# Reading an antibody interface on a bacterial methyltransferase

The starting design was an antibody Fv, modelled with both chains resting on a bacterial class I SAM-dependent methyltransferase.

Target: MAGPAIPERLVWTIDQLDVRPTDRLLEIGCGRGIAVSLICDRLTTGSITAIDRSPVAIKAAQARNRDHIAAGRAAFHALALADTNFAKSGFDKIFAVNVNVFWTDGTRALAAVRNMLAPPGVLHLVYQPPTARQLTTLTGKLAPALARSGFSVDEPLVVEGGTPLLCISGRIPMTAPDRRQT

Starting design: VH: QVQLVQSGAEVKKPGSSVKVSCKASGGTSDKQAIGWVRQAPGQGLEWVGSVLPAFNEANYARKFQGRVTITADKSSNIAYMELTSLRFEDTAVYYCARDEDPDYGYYYSFGPVDMDVWGQGTTVTVSS VL: QSALTQPPSASGSPGQSVTISCTGTYNDLGDDNFVSWYQQHAGKVPKLMIFEDEKRPSGVPDRFSGSKSGNTASLTVSGLQAEDEADYYCSSLYYSGTRLVFGGGTKLTVL

The two are predicted to dock like this:
Amino acid sequence: MAGPAIPERLVWTIDQLDVRPTDRLLEIGCGRGIAVSLICDRLTTGSITAIDRSPVAIKAAQARNRDHIAAGRAAFHALALADTNFAKSGFDKIFAVNVNVFWTDGTRALAAVRNMLAPPGVLHLVYQPPTARQLTTLTGKLAPALARSGFSVDEPLVVEGGTPLLCISGRIPMTAPDRRQT
Amino acid sequence: QVQLVQSGAEVKKPGSSVKVSCKASGGTSDKQAIGWVRQAPGQGLEWVGSVLPAFNEANYARKFQGRVTITADKSSNIAYMELTSLRFEDTAVYYCARDEDPDYGYYYSFGPVDMDVWGQGTTVTVSS
Amino acid sequence: QSALTQPPSASGSPGQSVTISCTGTYNDLGDDNFVSWYQQHAGKVPKLMIFEDEKRPSGVPDRFSGSKSGNTASLTVSGLQAEDEADYYCSSLYYSGTRLVFGGGTKLTVL
């Protein structure tokens, strides 16, 4: 699959995920499936499900990952997060790289993700903004939104300088508060 | 039903500055980036830069870095583009544009991906 | 100086199909880019015809289609009509949000 070296944002993201061989993962906004390919090399009995609303991206992601799909390690769907039915799927790790919905309409998106995670599950939201100033602005929007949605929010991980990177992680506590939707 | 209405034509001398405004109405959102695109007479489209009003932070094309400032005032729904140290080749029609549909898909972006709502254009003429 | 290369002109007769190409490097048109196409009639503002490589906005006829393969994007206009005579620009948004680039434009003449 032609192209330059693996994007720095994805190398860094995979380091933060600490993928275990048995993990069940969901990637939101998978693009052309580069991260899925790298993660599948770390899985034995685990699996990754990946979504992107672009059918073109999903077709390319499936072609890139055809051997992993055949082995049962990867599955791809051309869906937006809002159109999924993954509630109670029990993912160990969910991650998204540069996905806007979490800062533009975070309440519904975070509630949906929370219902997809198994305790003790974790959500990783990764951003590569154009400037380092946006790292603080994104943190200020996302960390409180995660906390309001019932996540235990980790200290944000930040890389400043020429390639600004942010990872905000939220964990499901073992005894999560009772939340009812009205 | 988003509409973008720009300020009127400007005639400027070399070395001066121009500030063009772009007011959004109807279905406005501070989460949609506003892009600025110019077109010199008989030439193609050229991206100048974009601003995301929610952050009031801009990103500029390299050619304009240092001469352009793009800002947004969320309370009035007006974005501004100011270009300084004007030259004769800055003579152009300057457009603001944005995506009418706020669905960004899955990617974070500082520029509009789908510029389907355009202002009427502001003609800036640099002459002596 | 455009990062994206388009032919400067194209032509076809009414009812024919014309394809306009848009080429760039992997960084400008590869896996991490979204391609759009704009139509501009003389003296008018640009109009979005294709976004996300192949999608049409509401109200754009299905005789306009887009595709991307490798580092080449294409706009195909089938069943040419007189009103299709215009300038056509491709654009590409870098996934990181730092850059939006346009092609140099193609003047489409309907003979």
């Amino acid at each position: 699959m032609a192209g330059p070296a693996i994007p720095e944002r994805l190398v860094w993201t995979i380091d933060q995920l600490d993928v275990r061989p048995t993990d069940r993962l969901l990637e939101i906004g998978c693009g052309r499936g580069i991260a899925v390919s790298l993660i599948c090399d770390r899985l034995t009995t685990g699996s990754i499900t990946a979504i992107d609303r672009s059918p073109v991206a999903i077709k390319a992601a499936q072609a890139r990952n055809r051997d992993h799909i055949a082995a049962g390690r990867a599955a791809f769907h051309a869906l937006a997060l809002a159109d999924t039915n993954f509630a109670k799927s029990g993912f160990d790790k969910i991650f998204a790289v540069n996905v806007n919905v979490f800062w533009t309409d975070g309440t519904r998106a975070l509630a949906a993700v929370r219902n997809m995670l198994a305790p003790p599950g974790v959500l990783h939201l990764v951003y590569q903004p154009p400037t380092a100033r946006q790292l603080t602005t994104l943190t200020g929007k996302l960390a409180p939104a995660l906390a309001r949605s019932g996540f235990s929010v980790d200290e944000p991980l930040v890389v400043e300088g020429g390639t600004p990177l942010l990872c905000i992680s939220g964990r499901i506590p073992m005894t999560a508060p009772d939340r009812r939707q009205t | 039903q988003v509409q973008l209405v720009q300020s009127g034509a400007e005639v400027k001398k070399p070395g001066s500055s121009v500030k063009v405004s772009c007011k959004a109405s109807g279905g406005t959102s501070d989460k949609q980036a506003i892009g600025w695109v110019r077109q010199a007479p008989g030439q193609g489209l050229e991206w100048v830069g974009s601003v995301l009003p929610a952050f009031n932070e801009a990103n500029y094309a390299r050619k304009f870095q240092g001469r352009v400032t793009i800002t947004a005032d969320k309370s009035s729904n007006i974005a501004y583009m100011e270009l300084t140290s004007l030259r004769f080749e800055d003579t152009a029609v300057y457009y603001c544009a944005r995506d009418e549909d706020p669905d960004y898909g899955y990617y974070y972006s500082f520029g509009p991906v789908d510029m389907d709502v355009w202002g009427q254009g502001t003609t800036v003429t640099v002459s002596s | 100086q455009s990062a994206l290369t388009q032919p400067p002109s194209a032509s076809g007769s009414p009812g024919q199909s014309v394809t306009i190409s848009c080429t760039g490097t992997y960084n400008d048109l590869g896996d991490d880019n979204f391609v759009s196409w704009y139509q501009q009639h003389a003296g008018k503002v640009p109009k979005l015809m294709i976004f996300e490589d192949e999608k049409r906005p509401s109200g754009v006829p299905d005789r306009f289609s887009g595709s991307k393969s490798g580092n080449t994007a294409s706009l195909t206009v089938s069943g040419l009509q007189a009103e299709d005579e215009a300038d056509y620009y491709c654009s590409s948004l870098y996934y990181s949000g730092t850059r939006l680039v346009f092609g140099g434009g193609t003047k489409l003449t309907v003979l």

Numbering is sequential along each chain; binder residues are marked heavy or light, and all others belong to the target. Heavy F55 lay against W103 and the helix carrying Q134, T137, L138 and K141, while the aromatic CDR-H3 loop reached toward N98, N100 and P130. The light chain faced a basic surface, pairing light D31 with R64, light D32 with R9, light E52 with R53 and light D53 with R32.

All structures, and the effect of every mutation, were inferred from computational prediction rather than measured. Each round was built on the best design so far, called the reference.

## Round 1: heavy Y104->T / light Y26->S / light G97->P

Computed against the starting design, this combination was negative for binding. Heavy Y104 had rested on N100 and light Y26 on G3 and P4; their smaller replacements gave up that packing, and light P97 found no stable partner. Neighbouring CDR-H3 hydrogen bonds to N100 and Q134 also disappeared, apparently outweighing new ones from heavy E57. The start remained the reference.

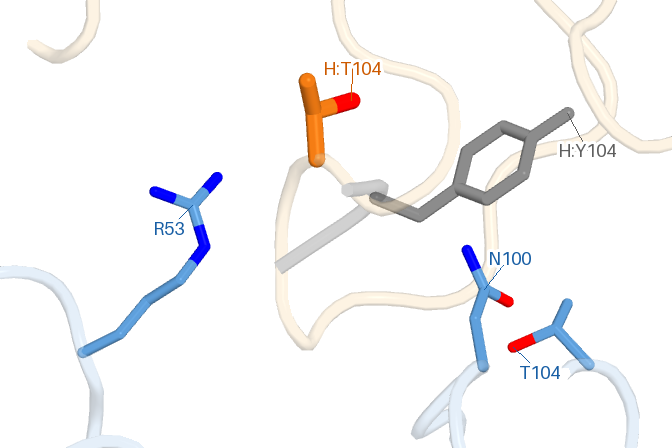
Heavy Y104->T beside target R53, N100 and T104, with the old side chain gray, the new one orange and target residues blue. In every panel, a dashed line is a polar contact in that particular model; the discussion ignores those that don't recur across predictions.

## Round 2: heavy E57->D / heavy Y104->R / heavy S109->A

The predicted binding outcome was a gain. Heavy E57 had simply leaned on R133 and Q134, whereas the shorter aspartate formed a salt bridge with R133 and a hydrogen bond to T131. Heavy R104 left N100 and only grazed R53, and heavy A109 stayed marginal. A better-placed carboxylate seemed the likeliest explanation, though it was never isolated. All three mutations were carried forward.

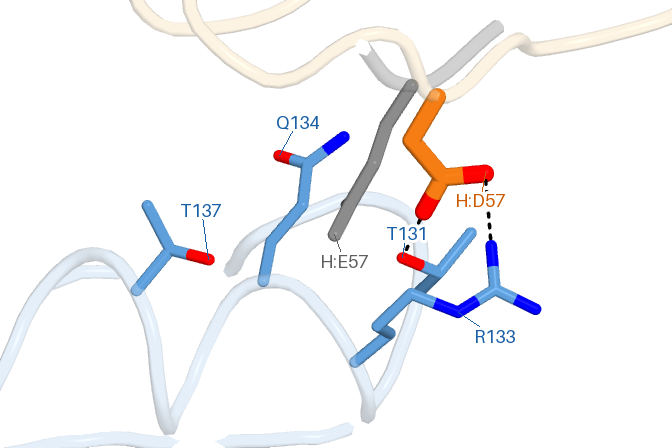
Heavy E57->D with target T131, R133, Q134 and T137.

## Round 3: heavy F55->L / heavy R104->Y / light D32->Y

This variant's modelled binding was far weaker than the reference's, and it was dropped. No reliable pose emerged, so there were no new contacts to read. The mutations removed both the ring beside W103 and the charge paired with R9, while restoring the original heavy Y104; their effects could not be separated here.

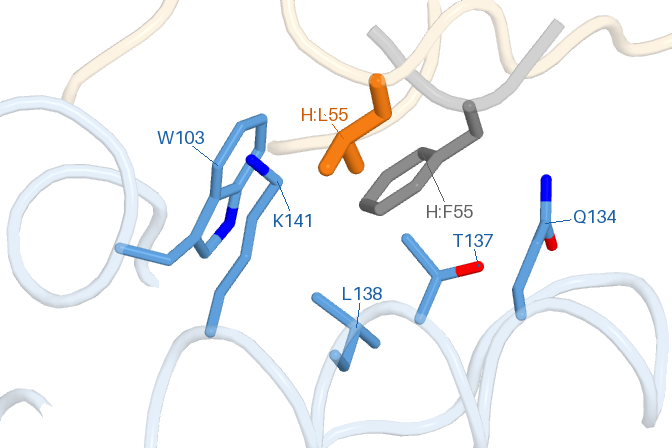
Heavy F55->L with target W103, Q134, T137, L138 and K141.

## Round 4: heavy F110->L / light G30->I / light Y95->V

With these mutations, predicted binding went down, and the reference stood. Heavy F110 had covered Y127 through P130 and L138, but leucine reached only P130 and Q134. Light V95 lost the tyrosine's contact with G31, and light I30 made no lasting contact. The salt bridges to R9 and R64 also went, so either chain could have been responsible.

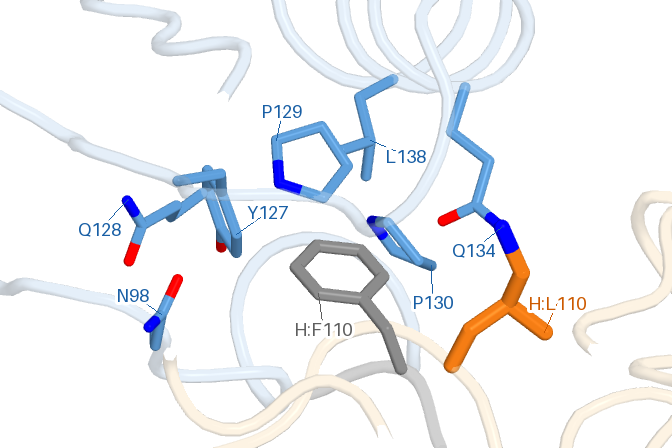
Heavy F110->L near target Y127 through P130, Q134 and L138.

## Round 5: heavy G105->T / heavy F110->H / light Y26->I

The computed effect on binding was negative, and nothing was kept. Heavy T105 retained the backbone hydrogen bond to N100, light I26 still met P4, and heavy H110 preserved much of the ring packing while hydrogen bonding to Q134. Light-chain contacts with V56 and G31 slipped, but offered no clear explanation.

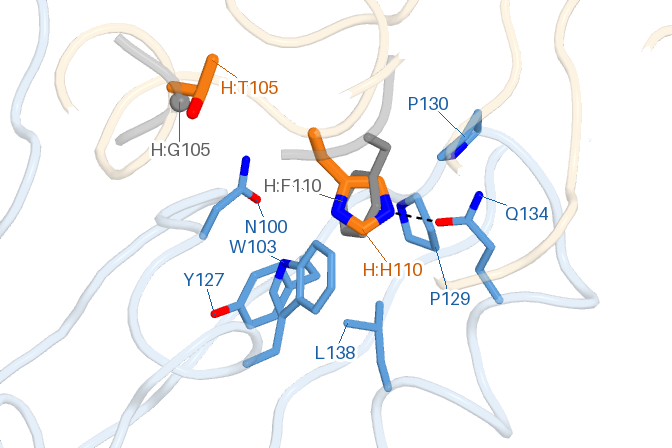
Heavy F110->H / heavy G105->T among target N100, W103, P129, P130 and Q134.

## Round 6: heavy F55->I / heavy F110->I / light F34->L

The predicted outcome was a large loss, leaving the reference unchanged. These phenylalanines had lain against W103, the P129–P130 loop and R32, respectively, and without them the complex could not be placed with confidence. Exchanging flat rings for branched chains at several sites may have cost too much fit at once.

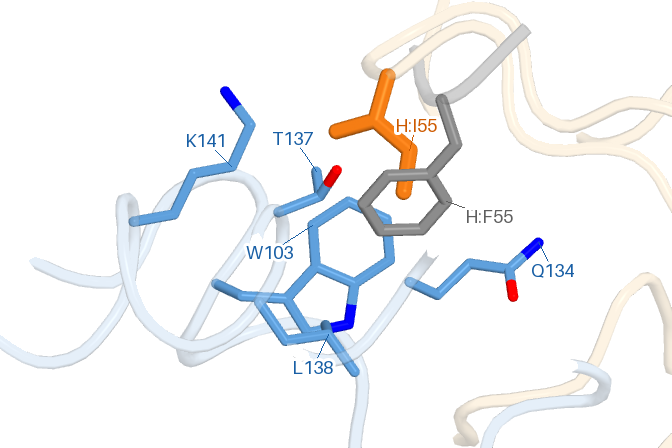
Heavy F55->I with target W103, Q134, T137, L138 and K141.

## Round 7: heavy F55->L

Modelled binding was on par with the reference, which was retained. Leucine held on to W103, Q134 and T137 but no longer reached L138 or K141. The ring therefore seemed dispensable, and this mutation alone could not account for round 3.

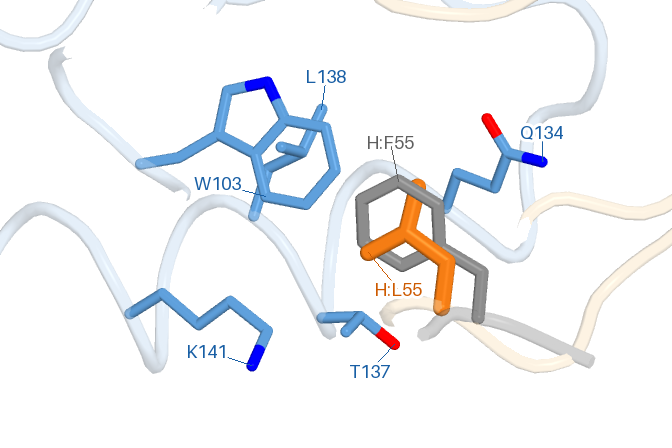
Heavy F55->L facing target W103, Q134, T137, L138 and K141.

## Round 8: heavy Y107->R

Arginine here left predicted binding flat and was not adopted. The tyrosine had hydrogen bonded to D52 and lain against R53, while arginine merely brushed N100. Those tyrosine contacts apparently contributed less than the structure suggested.

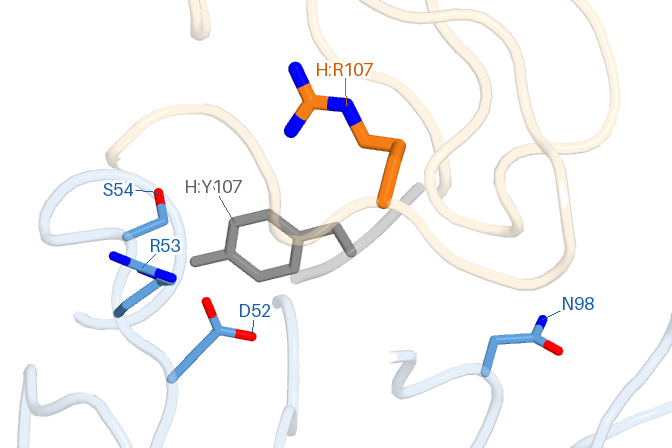
Heavy Y107->R near target D52, R53, S54 and N98.

## Round 9: light Y26->H / light F34->Y / light E52->D

Against the reference, this set computed as negative for binding and was discarded. Light H26 still touched P4, but light Y34 lost the packing on R32, and the shorter light D52 lost the hydrogen bond to S54. Light N33 also released its backbone bond to R32. Loosening around that arginine was a plausible cause, despite some new contacts nearby.

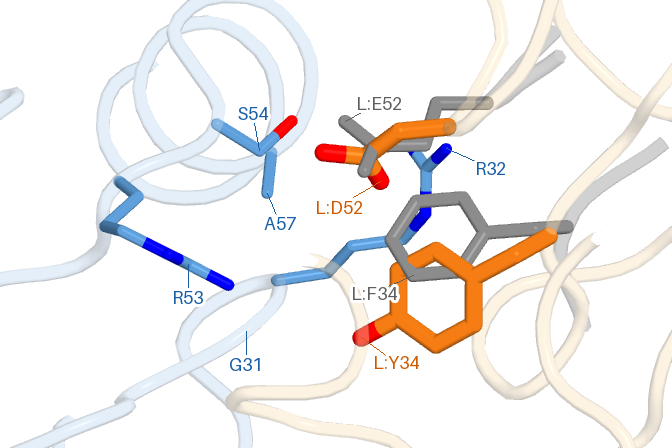
Light E52->D / light F34->Y with target G31, R32, R53 and S54.

## Round 10: light D32->I

The binding outcome was a large predicted loss, and the aspartate stayed. Isoleucine could not replace the salt bridge to R9, and no dependable pose was found. This single mutation suggested that the charge pair was an anchor, and that its removal could also explain round 3.

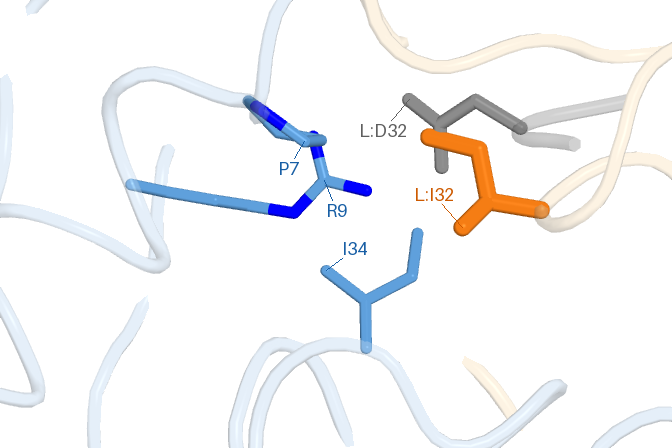
Light D32->I beside target P7, R9 and I34.

## Round 11: heavy F110->Q

Expected binding was level with the reference, which stayed in place. Glutamine surrendered most of the ring's packing but kept P130 and gained a hydrogen bond to N100. That polar contact may have compensated, a reason not to blame this position alone for rounds 4 to 6.

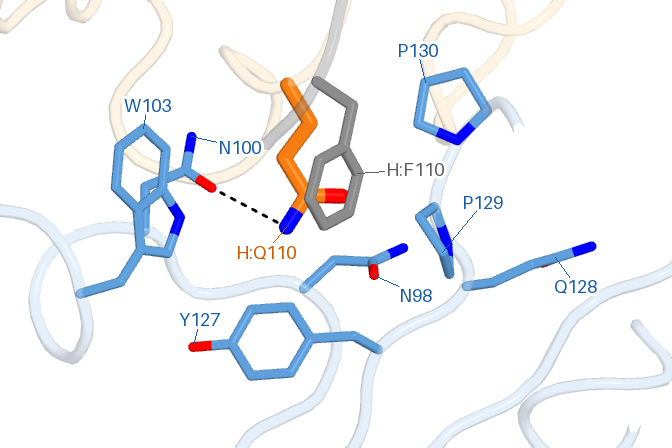
Heavy F110->Q near target N100 and Y127 through P130.

## Round 12: heavy F55->Y

Tyrosine sent predicted binding down and was not kept. It still met W103 and K141 but lost Q134, T137 and L138, and heavy D57 lost its bond to T131. Since leucine had been tolerated, the added hydroxyl was probably too bulky or too polar for this patch.

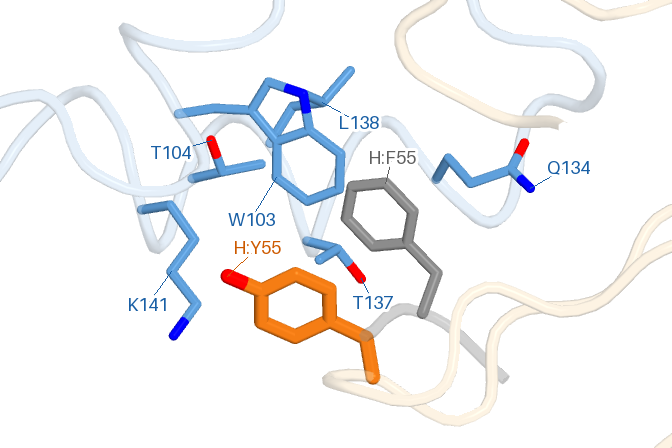
Heavy F55->Y with target W103, Q134, T137, L138 and K141.

## Round 13: heavy G105->Q

The computed effect on binding was flat, so glycine remained. The hydrogen bond to N100 survived, as it had with threonine. Because that bond used the backbone, it presumably depended little on the side chain.

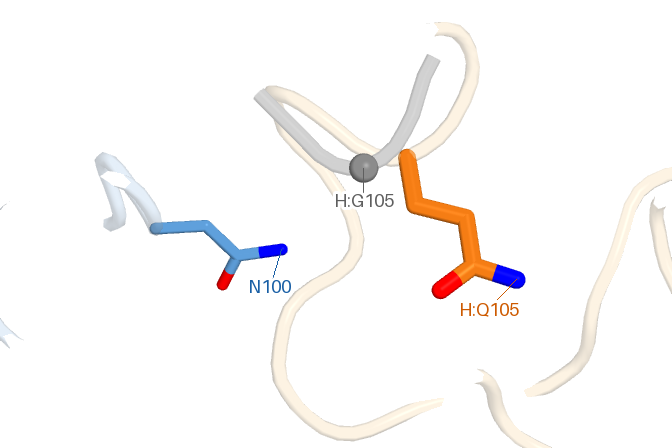
Heavy G105->Q beside target N100.

## Round 14: light E54->D

The predicted result was a large loss, and the reference held. Both acids contacted V56, although heavy-chain packing on Q134, P130 and V101 fell away. Shortening the side chain may have shifted the whole Fv, but the local contacts did not explain so large an effect.

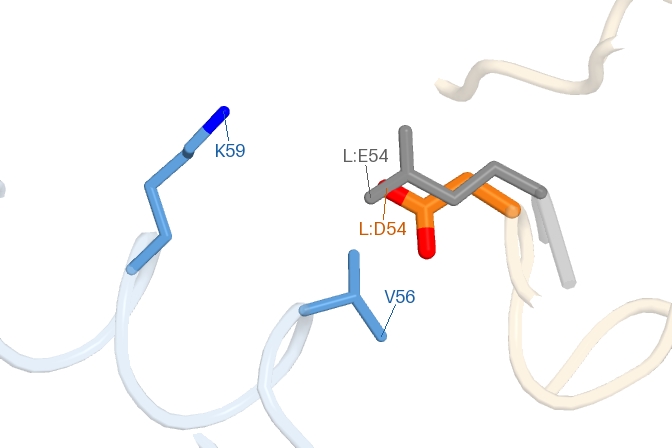
Light E54->D with target V56 and K59.

## Round 15: light K55->S

This variant's modelled binding was stronger than the reference's. The lysine had held a positive charge close to R53, whereas serine was neutral and only skimmed V56. With no substantial new contact, relief of repulsion was the likely reason. The mutation joined the reference.

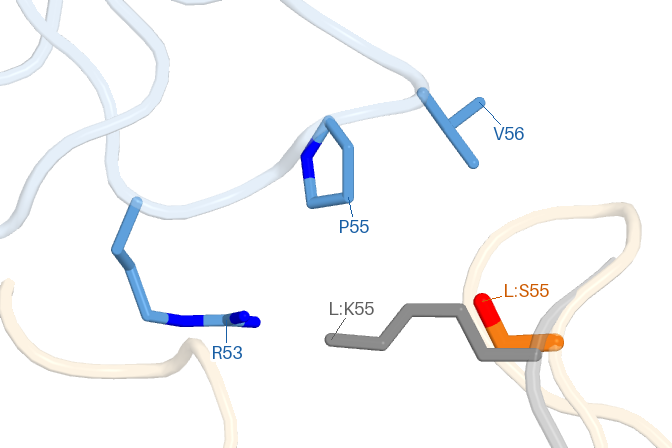
Light K55->S near target R53, P55 and V56.

## Round 16: heavy F55->L

On the updated reference, leucine left predicted binding flat. It again kept W103, Q134 and T137 while giving up L138 and K141, suggesting that a compact nonpolar side chain sufficed. Phenylalanine was retained.

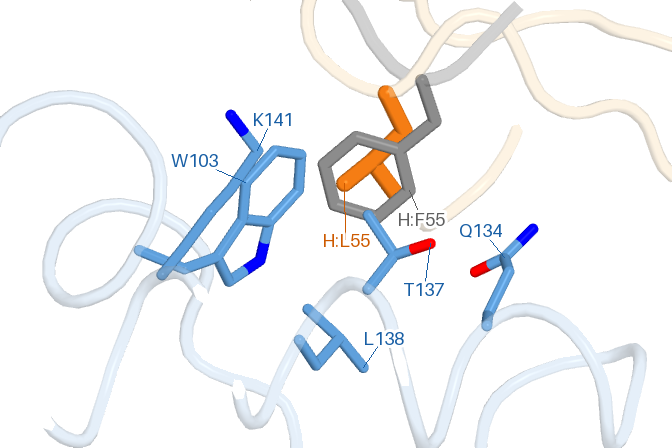
Heavy F55->L against target W103, Q134, T137, L138 and K141.

## The final design and what the target favored

The best design carried heavy E57->D / heavy Y104->R / heavy S109->A / light K55->S. Its predicted binding was far better than the start's, with moderate confidence in the modelled interface.

Final design: VH: QVQLVQSGAEVKKPGSSVKVSCKASGGTSDKQAIGWVRQAPGQGLEWVGSVLPAFNDANYARKFQGRVTITADKSSNIAYMELTSLRFEDTAVYYCARDEDPDRGYYYAFGPVDMDVWGQGTTVTVSS VL: QSALTQPPSASGSPGQSVTISCTGTYNDLGDDNFVSWYQQHAGKVPKLMIFEDESRPSGVPDRFSGSKSGNTASLTVSGLQAEDEADYYCSSLYYSGTRLVFGGGTKLTVL

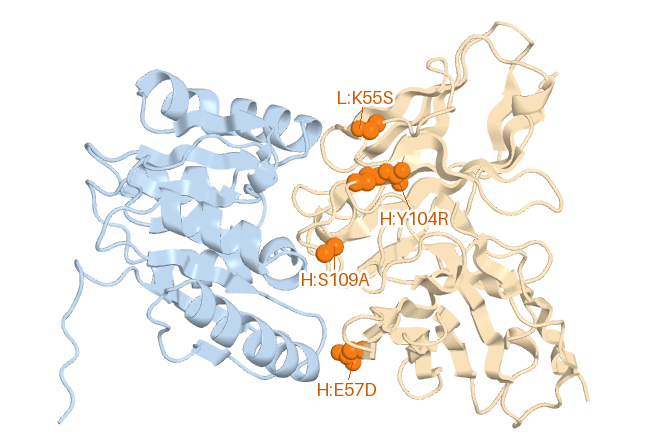
The final complex, with the target pale blue, the binder pale orange and side chains that differ from the start as orange spheres.

Opposite the target's basic surface, the predictions favored an acidic light chain. The clearest preferences were aspartate at light 32, facing R9, and glutamate at light 54, which reached K59 in the final model. Light D31, light E52 and light D53 completed that network, and light 55 did better small and neutral than positive beside R53.

On the heavy chain, they favored phenylalanine or leucine at heavy 55 against W103 and, less certainly, aspartate at heavy 57 beside T131 and R133. Heavy 110 accepted phenylalanine or glutamine near P130, and heavy 105 and heavy 107 each tolerated a substitution. The changes to avoid were removing the acid at light 32, shortening light E54, adding a hydroxyl to heavy F55, and stripping several aromatic contacts at once.